A valine on a strand of the target, a stress-response A/B barrel domain-containing protein, lay at the centre of the binding site, flanked by a helical surface and proline-containing loops. A 79-residue minibinder covered this site with two helices and their connecting loop. All structures and binding outcomes were computational estimates, and none was measured.

Target sequence: MTQRLLVLYPEPADRAAFEQHYRDVHLPLCARLPGVRQISFAIGIDRSPYFAVFAATFDDAEALRAALDSPEGQAVAEDVPRYATGGATVIDFPVESFDVG

Starting binder sequence: SKLEQAKDIGNFLISNFMYYAADPETSLTLLKINASGFRSRIENFERKFQQPEAAEMKVYMWEVLAEIERIVAERAAAQ

The predicted pose of the binder on its target:
């Protein structure tokens, strides 16, 4: 079953610094994750407890675990505190699709 | 209040970490991201909440972070 990983970022100390690093450094690192099928993100969210949200899709839970445990996954994890000064929370879960005609 | 909401979110995040840490199949990398994310949140909480009513929560969050980091270190040493 398709596995999705979400990262939720509360308000950082410096929005511009977050966005510059995230776009220039962090997202390219995430794109190197083995087995990642799709990445989407929102940044600069208004009227939300979160400034930014990241979503990545993998073929299954084993593919996600392998990506996280890879050298690329370790590099992603090490980079997060460089920009996520308001915090970061990771969850993952299986997802199902529903046809919308 | 904003302070009460921040306390509730903090407790929720502690529960989230402990849920993943209890599963031996959870990636060490996932635990590391959540631990460093929690540290950053504590540092931000200290900057944003200067009123005396926040003092007890600050102490608690740092005590829990020490336990979180100990759990991560134990998992890393076992690999």
């Amino acid at each position: 079953m398709t596995q999705r990983l979400l990262v939720l970022y509360p308000e950082p100390a410096d929005r511009a610094a977050f966005e510059q690093h995230y776009r220039d450094v962090h997202l390219p690192l995430c794109a190197r994750l083995p087995g990642v099928r799709q990445i989407s993100f929102a940044i600069g969210i208004d009227r939300s407890p979160y400034f930014a949200v990241f979503a990545a899709t993998f073929d299954d839970a084993e593919a996600l675990r392998a990506a996280l445990d890879s050298p690329e996954g370790q590099a992603v994890a090490e980079d997060v505190p460089r920009y996520a000064t308001g915090g970061a929370t990771v969850i993952d879960f299986p997802v199902e699709s529903f046809d919308v005609g | 209040s904003k302070l009460e909401q921040a306390k509730d979110i903090g407790n929720f995040l502690i529960s989230n970490f402990m849920y993943y840490a209890a599963d031996p199949e959870t990636s060490l990398t996932l635990l590391k991201i959540n631990a460093s994310g929690f540290r950053s949140r504590i540092e931000n909480f200290e900057r944003k909440f200067q009123q005396p009513e926040a003092a007890e929560m600050k102490v608690y969050m740092w005590e829990v972070l020490a336990e979180i980091e100990r759990i991560v270190a134990e998992r890393a040493a076992a690999q």

Mutations were always in the binder. Each variant was built on and compared with the current lead, initially the starting design.

## Variant 1

Tyrosine 20 was mutated to asparagine, leucine 28 to phenylalanine and isoleucine 33 to valine. Tyr20, in helix 1, had touched target Ile91 and hydrogen-bonded to Asp92. In helix 2, Leu28 had grazed target Asp69, and Ile33 had rested against target Ala77 and Val90.

The combination greatly weakened the predicted interaction. Val33 kept both partners, whereas Asn20 and Phe28 made no consistent contact. Loss of the tyrosine's interactions was the likeliest cause, although it was not isolated here.

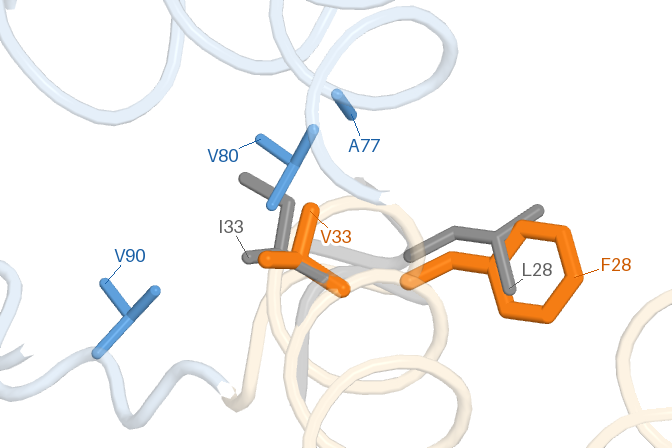
Isoleucine 33 to valine and leucine 28 to phenylalanine, with old side chains gray, new ones orange, and target Ala77, Val80 and Val90 blue. These views use one predicted model apiece and draw its polar contacts as dashes; the discussion ignores those that don't recur across predictions.

## Variant 2

Serine 27, in the connecting loop, was mutated to tyrosine. It had touched target Leu68 and hydrogen-bonded to Asp69.

Against the current lead, the computed outcome was strongly negative for binding. The binder could no longer be placed reliably, suggesting that an aromatic ring did not fit where the loop met the target helix.

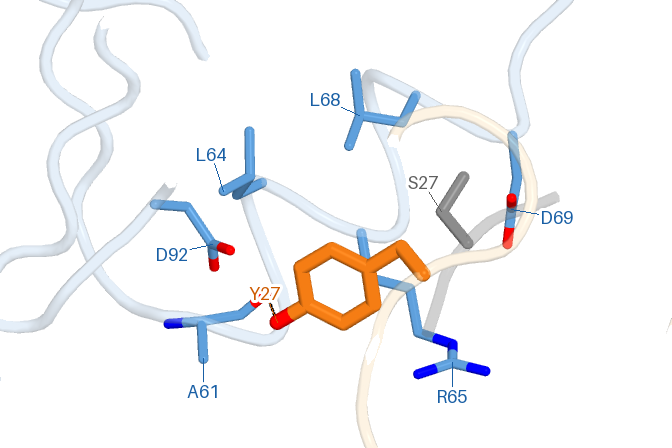
Serine 27 to tyrosine, with target Arg65, Leu68 and Asp69.

## Variant 3

Tyrosine 20 was mutated to leucine. The tyrosine had lain against target Ile91 and hydrogen-bonded to both the backbone and side chain of Asp92.

Predicted affinity turned out much lower. Leu20 only brushed target Val90. Hydrophobicity alone appeared insufficient, probably because leucine lacked tyrosine's reach and hydroxyl group.

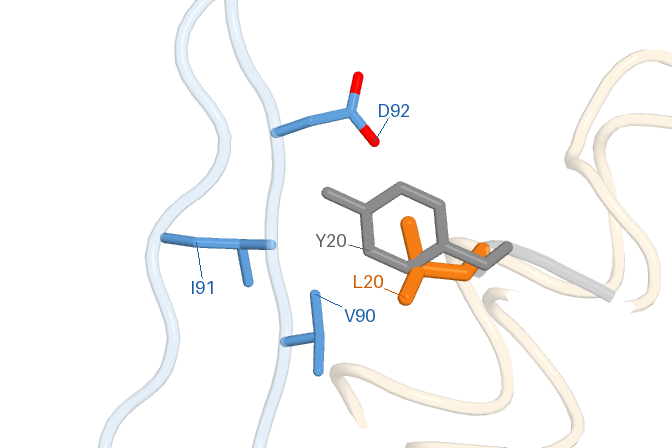
Tyrosine 20 to leucine, with target Val90, Ile91 and Asp92.

## Variant 4

In helix 2, threonine 29 was mutated to isoleucine and isoleucine 33 to tyrosine. Thr29 had touched target Leu68 and hydrogen-bonded to its backbone, while Ile33 had contacted target Ala77 and Val90.

The pair severely weakened the modelled interaction, and no dependable bound arrangement emerged. Crowding by Tyr33 was a plausible cause, but the two effects could not be separated.

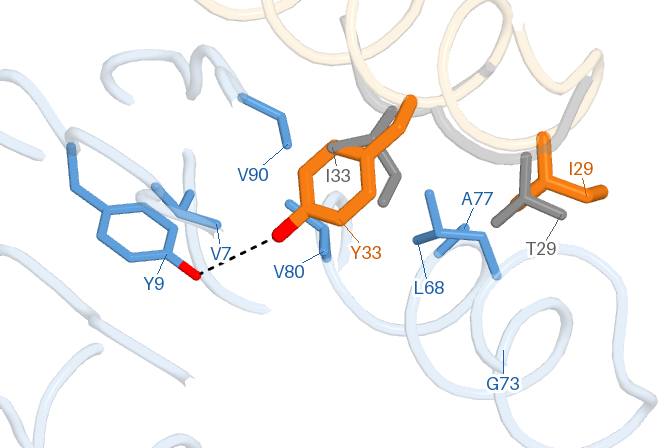
Isoleucine 33 to tyrosine and threonine 29 to isoleucine, with target Leu68, Ala77, Val80 and Val90.

## Variant 5

Asparagine 16 in helix 1 was mutated to threonine, alongside asparagine 34 to methionine and serine 36 to arginine in helix 2. Both asparagines had hydrogen-bonded to the backbone of target Val90, and Ser36 had touched target Pro81.

The computed result was far poorer for binding than the current lead. Both hydrogen bonds disappeared, although Met34 still touched target Val90 and Arg36 reached target Glu78 and Pro81. The binder shifted, losing contacts with target Thr85 and Gly86. The two amides may together have kept it aligned on the strand, though the bulky arginine could also have displaced it.

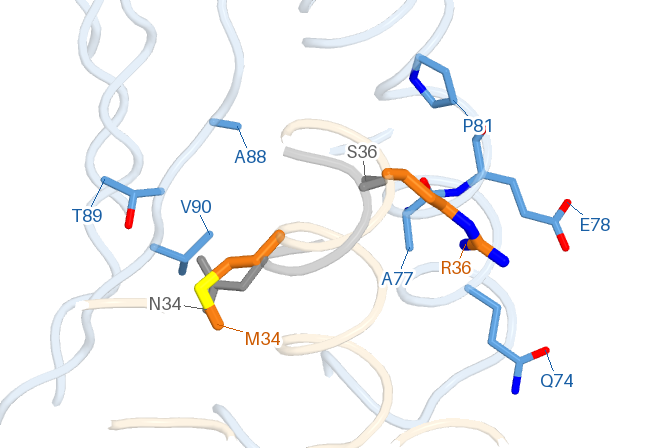
Asparagine 34 to methionine and serine 36 to arginine, with target Glu78, Pro81 and Val90.

## Variant 6

Serine 27 was mutated to asparagine, serine 36 to asparagine and phenylalanine 38 to leucine. Ser27 had engaged target Leu68 and Asp69, Ser36 had touched target Pro81, and Phe38, in helix 2, had skimmed target Ala88.

Predicted affinity was higher, and this variant became the current lead. The new side chains kept the same partners, while binder Ile9 gained contacts with target Pro10 and Pro49, and binder Leu13 with Pro10. Helix 1 may have settled closer to the target loops, but no single mutation could be credited.

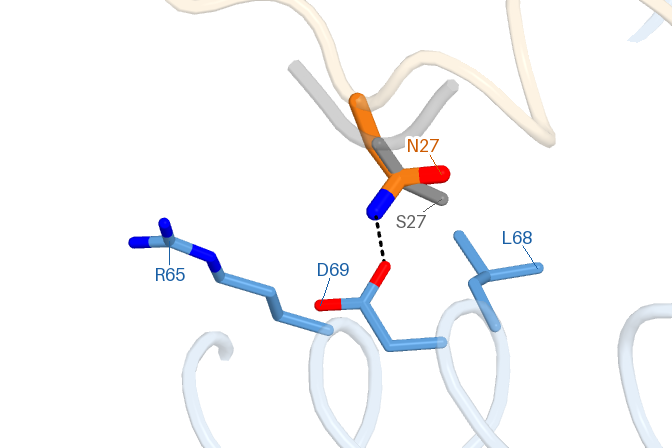
Serine 27 to asparagine, with target Arg65, Leu68 and Asp69.

## Variant 7

Isoleucine 33 was mutated to valine and asparagine 36 to glutamine. The former had contacted target Ala77 and Val90, and the latter target Pro81.

These mutations left the predicted interaction essentially alone and were not kept. Both positions retained their partners, consistent with tolerance of conservative changes. This also made Val33 an unlikely cause of the loss in variant 1.

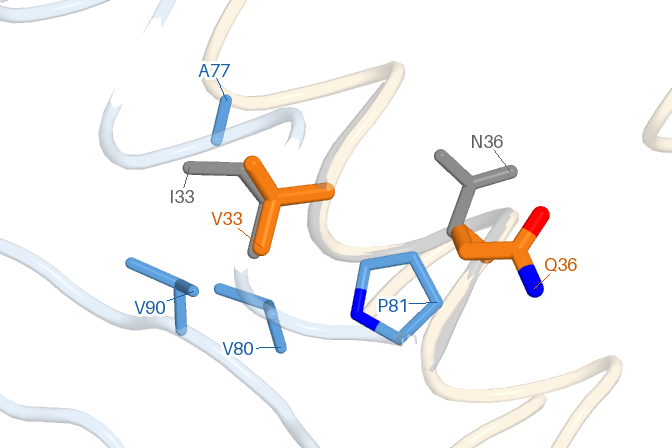
Isoleucine 33 to valine and asparagine 36 to glutamine, with target Ala77, Pro81 and Val90.

## Variant 8

Leucine 13, in helix 1, was mutated to methionine. It had rested against target Pro10 and Thr89.

The computed outcome was positive for binding, and the mutation was carried forward. Met13 only grazed target Gly87, Ala88 and Thr89. Binder Phe12 and Asn16 gained close contact with Thr89, while binder Asn16 and Asn34 lost hydrogen bonds to it. The flexible methionine may have let its neighbours settle, but these mixed changes did not clearly explain the gain.

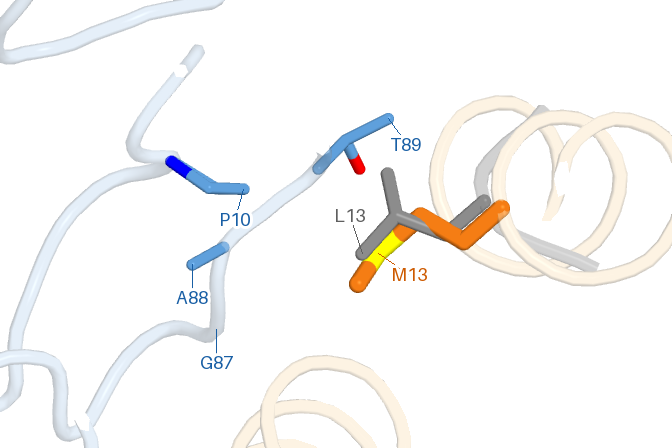
Leucine 13 to methionine, with target Pro10, Gly87, Ala88 and Thr89.

## Variant 9

Asparagine 27 was mutated back to serine, and arginine 41, in helix 2, to phenylalanine. Asn27 had engaged target Leu68 and Asp69. Arg41 had touched target Pro10 and Gly86 and hydrogen-bonded to the Gly86 backbone.

Predicted affinity rose, making this variant the current lead. Ser27 added a contact with target Arg65, and Phe41 kept the arginine's partners without the hydrogen bond. Binder Gln5 and Leu30 gained contact with target Pro49 and Leu68, respectively, and binder Tyr20 regained a hydrogen bond to target Asp92, although binder Ile9 left target Pro10. An aromatic ring plausibly suited the nonpolar proline and glycine surface, but neither mutation was tested alone.

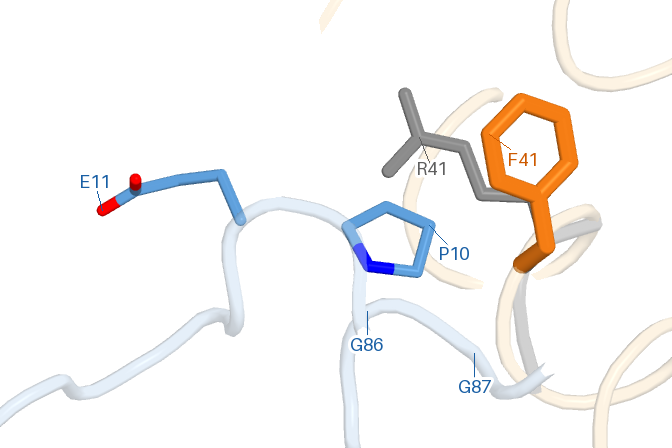
Arginine 41 to phenylalanine, with target Pro10, Glu11, Gly86 and Gly87.

## Variant 10

Threonine 29 was mutated to isoleucine and phenylalanine 41 to histidine. Thr29 had hydrogen-bonded to the backbone of target Leu68, and Phe41 had covered target Pro10 and Gly86.

The modelled interaction was about as strong as before, so the current lead stood. Ile29 lost the hydrogen bond but touched target Leu68 and Gln74, while His41 exchanged its packing for a hydrogen bond to the target Gly86 backbone. These trades may have balanced. Tolerance of Ile29 pointed to Tyr33 as the main liability in variant 4.

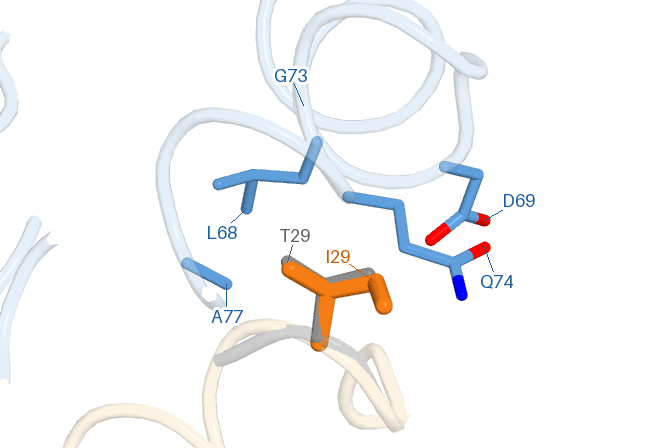
Threonine 29 to isoleucine, with target Leu68, Gly73 and Gln74.

## Variant 11

Glutamine 5, in helix 1, was mutated to lysine and phenylalanine 41 to tyrosine. Gln5 had touched target Pro49, and Phe41 target Pro10 and Gly86.

The computed outcome was flat for binding, and neither mutation was retained. Lys5 had no persistent partner, and Tyr41 kept only target Pro10. The peripheral Gln5 contact seemed dispensable, and position 41 appeared to accept several kinds of ring.

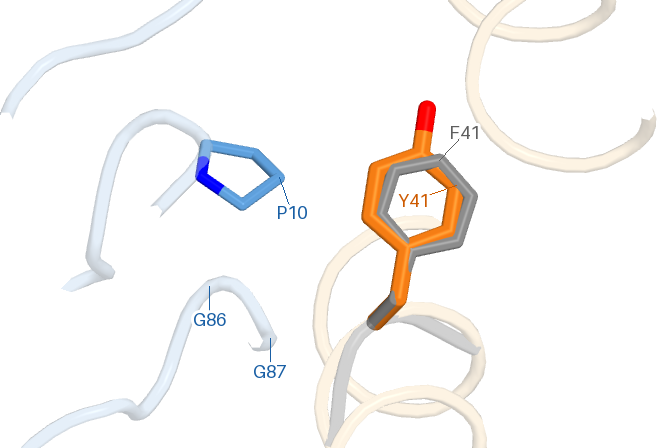
Phenylalanine 41 to tyrosine, with target Pro10, Gly86 and Gly87.

## Variant 12

Isoleucine 9 was mutated to leucine, asparagine 34 to tyrosine and serine 40 to tyrosine. Ile9 had touched target Pro49, Asn34 had hydrogen-bonded to target Val90, and Ser40, in helix 2, had met target Thr85.

Predicted affinity fell sharply despite new contacts. Leu9 reached target Pro10 and Tyr50, Tyr34 hydrogen-bonded to target Thr89 instead of Val90, and Tyr40 added target Pro81. However, binder Gln5, Phe12 and Leu30 lost contact with target Pro49, Thr89 and Leu68, respectively. The two large rings may have disturbed the wider fit.

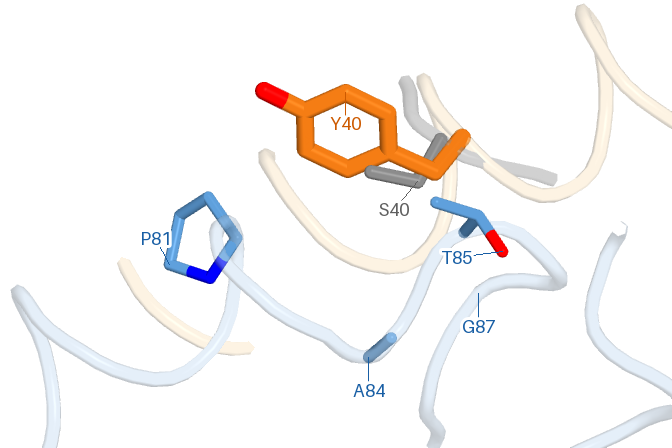
Serine 40 to tyrosine, with target Pro81, Ala84 and Thr85.

## Variant 13

Tyrosine 20 was mutated to phenylalanine and glycine 37, in helix 2, to isoleucine. Tyr20 had engaged target Ile91 and Asp92, while Gly37 had lightly contacted target Gly87 and Ala88.

The mutations greatly weakened the predicted interaction. Phe20 still touched target Ile91 but lost the hydrogen bonds to Asp92. Ile37 pressed against target Val80, Gly87 and Ala88, and binder Asn16 lost its hydrogen bond to target Val90. The missing hydroxyl, the added bulk at a close approach, or both could have been responsible.

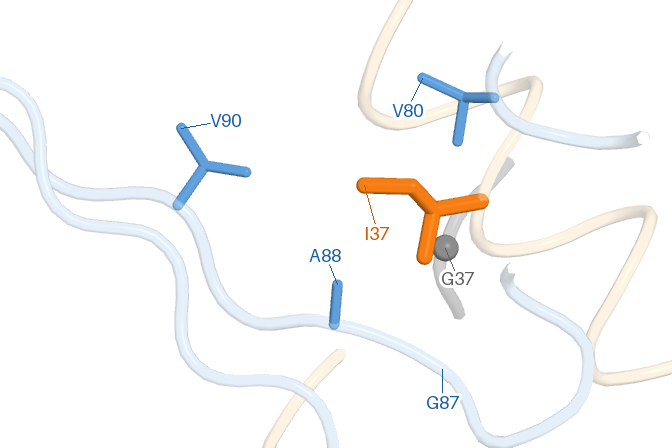
Glycine 37 to isoleucine, with target Val80, Gly87 and Ala88.

## Variant 14

Glutamine 5 was mutated to isoleucine, methionine 13 to leucine and asparagine 34 to leucine. Gln5 had touched target Pro49, Met13 had grazed target Ala88 and Thr89, and Asn34 had hydrogen-bonded to the target Val90 backbone.

Computed binding was level with the current lead, which was retained. Ile5 only brushed target Pro49, Leu13 contacted target Thr89, and Leu34 lay against both Thr89 and Val90. Nonpolar contact may have replaced the hydrogen bond at position 34, so loss of that bond alone probably did not explain variants 5 and 12.

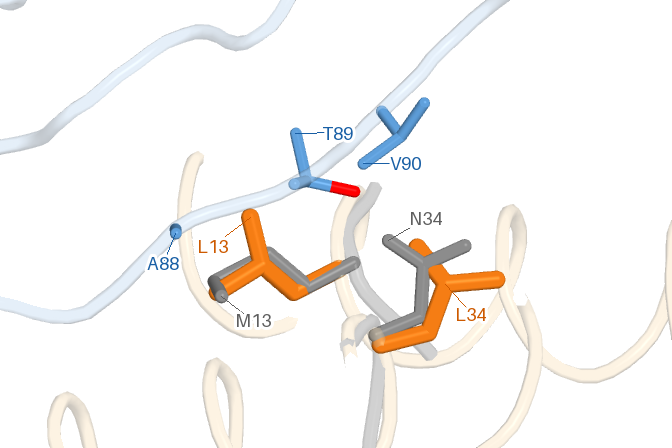
Asparagine 34 to leucine and methionine 13 to leucine, with target Ala88, Thr89 and Val90.

## Variant 15

Asparagine 16 was mutated to arginine, tyrosine 20 to phenylalanine and glycine 37 to aspartate. Asn16 had engaged target Thr89 and Val90, Tyr20 had held target Ile91 and Asp92, and Gly37 had skimmed target Gly87 and Ala88.

Predicted affinity turned out far lower, and the binder's position on the target was uncertain. The mutations removed groups that had hydrogen-bonded to the strand and probably forced charges into confined spaces, although their individual contributions were unresolved.

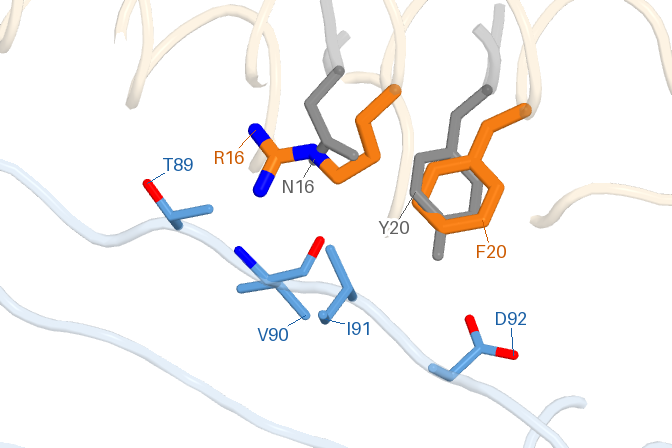
Asparagine 16 to arginine and tyrosine 20 to phenylalanine, with target Thr89, Val90, Ile91 and Asp92.

## Variant 16

Asparagine 44, in helix 2, was mutated to arginine. It had touched target Gly86 and hydrogen-bonded to the backbone of target Glu11.

The mutation left predicted binding about the same and was not adopted. Arg44 lost the hydrogen bond but contacted target Ala13 as well as Gly86. The edge of the interface probably left room for a long, charged side chain.

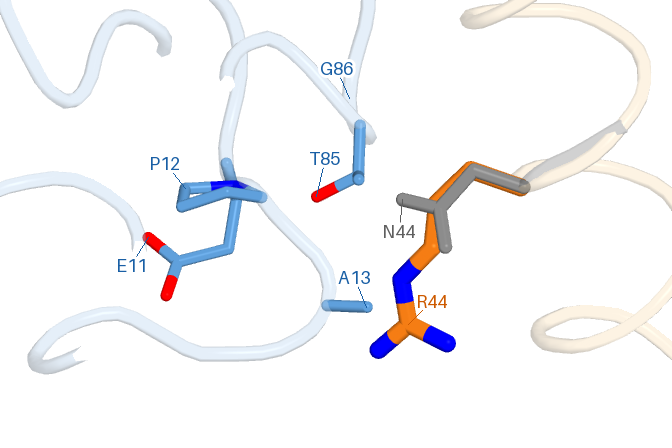
Asparagine 44 to arginine, with target Glu11, Ala13 and Gly86.

## Final design and target preferences

Variant 9 was the best design overall, with a confidently modelled interface and much better predicted binding than the start. It carried leucine 13 to methionine, serine 36 to asparagine, phenylalanine 38 to leucine and arginine 41 to phenylalanine.

Final binder sequence: SKLEQAKDIGNFMISNFMYYAADPETSLTLLKINANGLRSFIENFERKFQQPEAAEMKVYMWEVLAEIERIVAERAAAQ

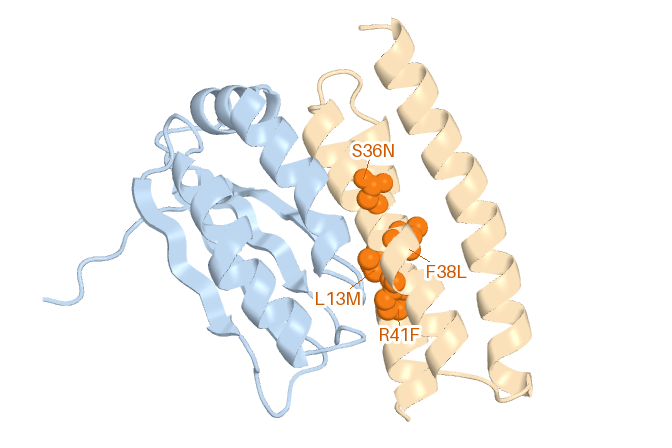
The final complex, with the target pale blue, the binder pale orange and side chains differing from the start as orange spheres.

The predictions favored a binder that combined hydrogen bonds and nonpolar contact along the target strand from Thr89 to Asp92. The clearest preference was for binder Tyr20, with its ring against target Ile91 and its hydroxyl at Asp92. Every variant lacking it fared far worse. Binder Asn16 and Asn34 hydrogen-bonded to the target Val90 backbone, while binder Leu30 and Ile33 supplied aliphatic contact with that valine. Leucine was tolerated at position 34 and valine at 33, whereas Asn16 was replaced only within unfavorable combinations.

On the flanks, the predictions favored a small polar residue, serine or asparagine, at binder position 27 beside target Asp69, and a ring at position 41 near target Pro10 and Gly86. Methionine at position 13 helped when introduced alone, and positions 5, 29, 36 and 44 accepted some variation. The models argued against tyrosine at position 27 and, less certainly because the mutations came in groups, against large rings at 33, 34 and 40, or bulk or charge in place of binder Gly37.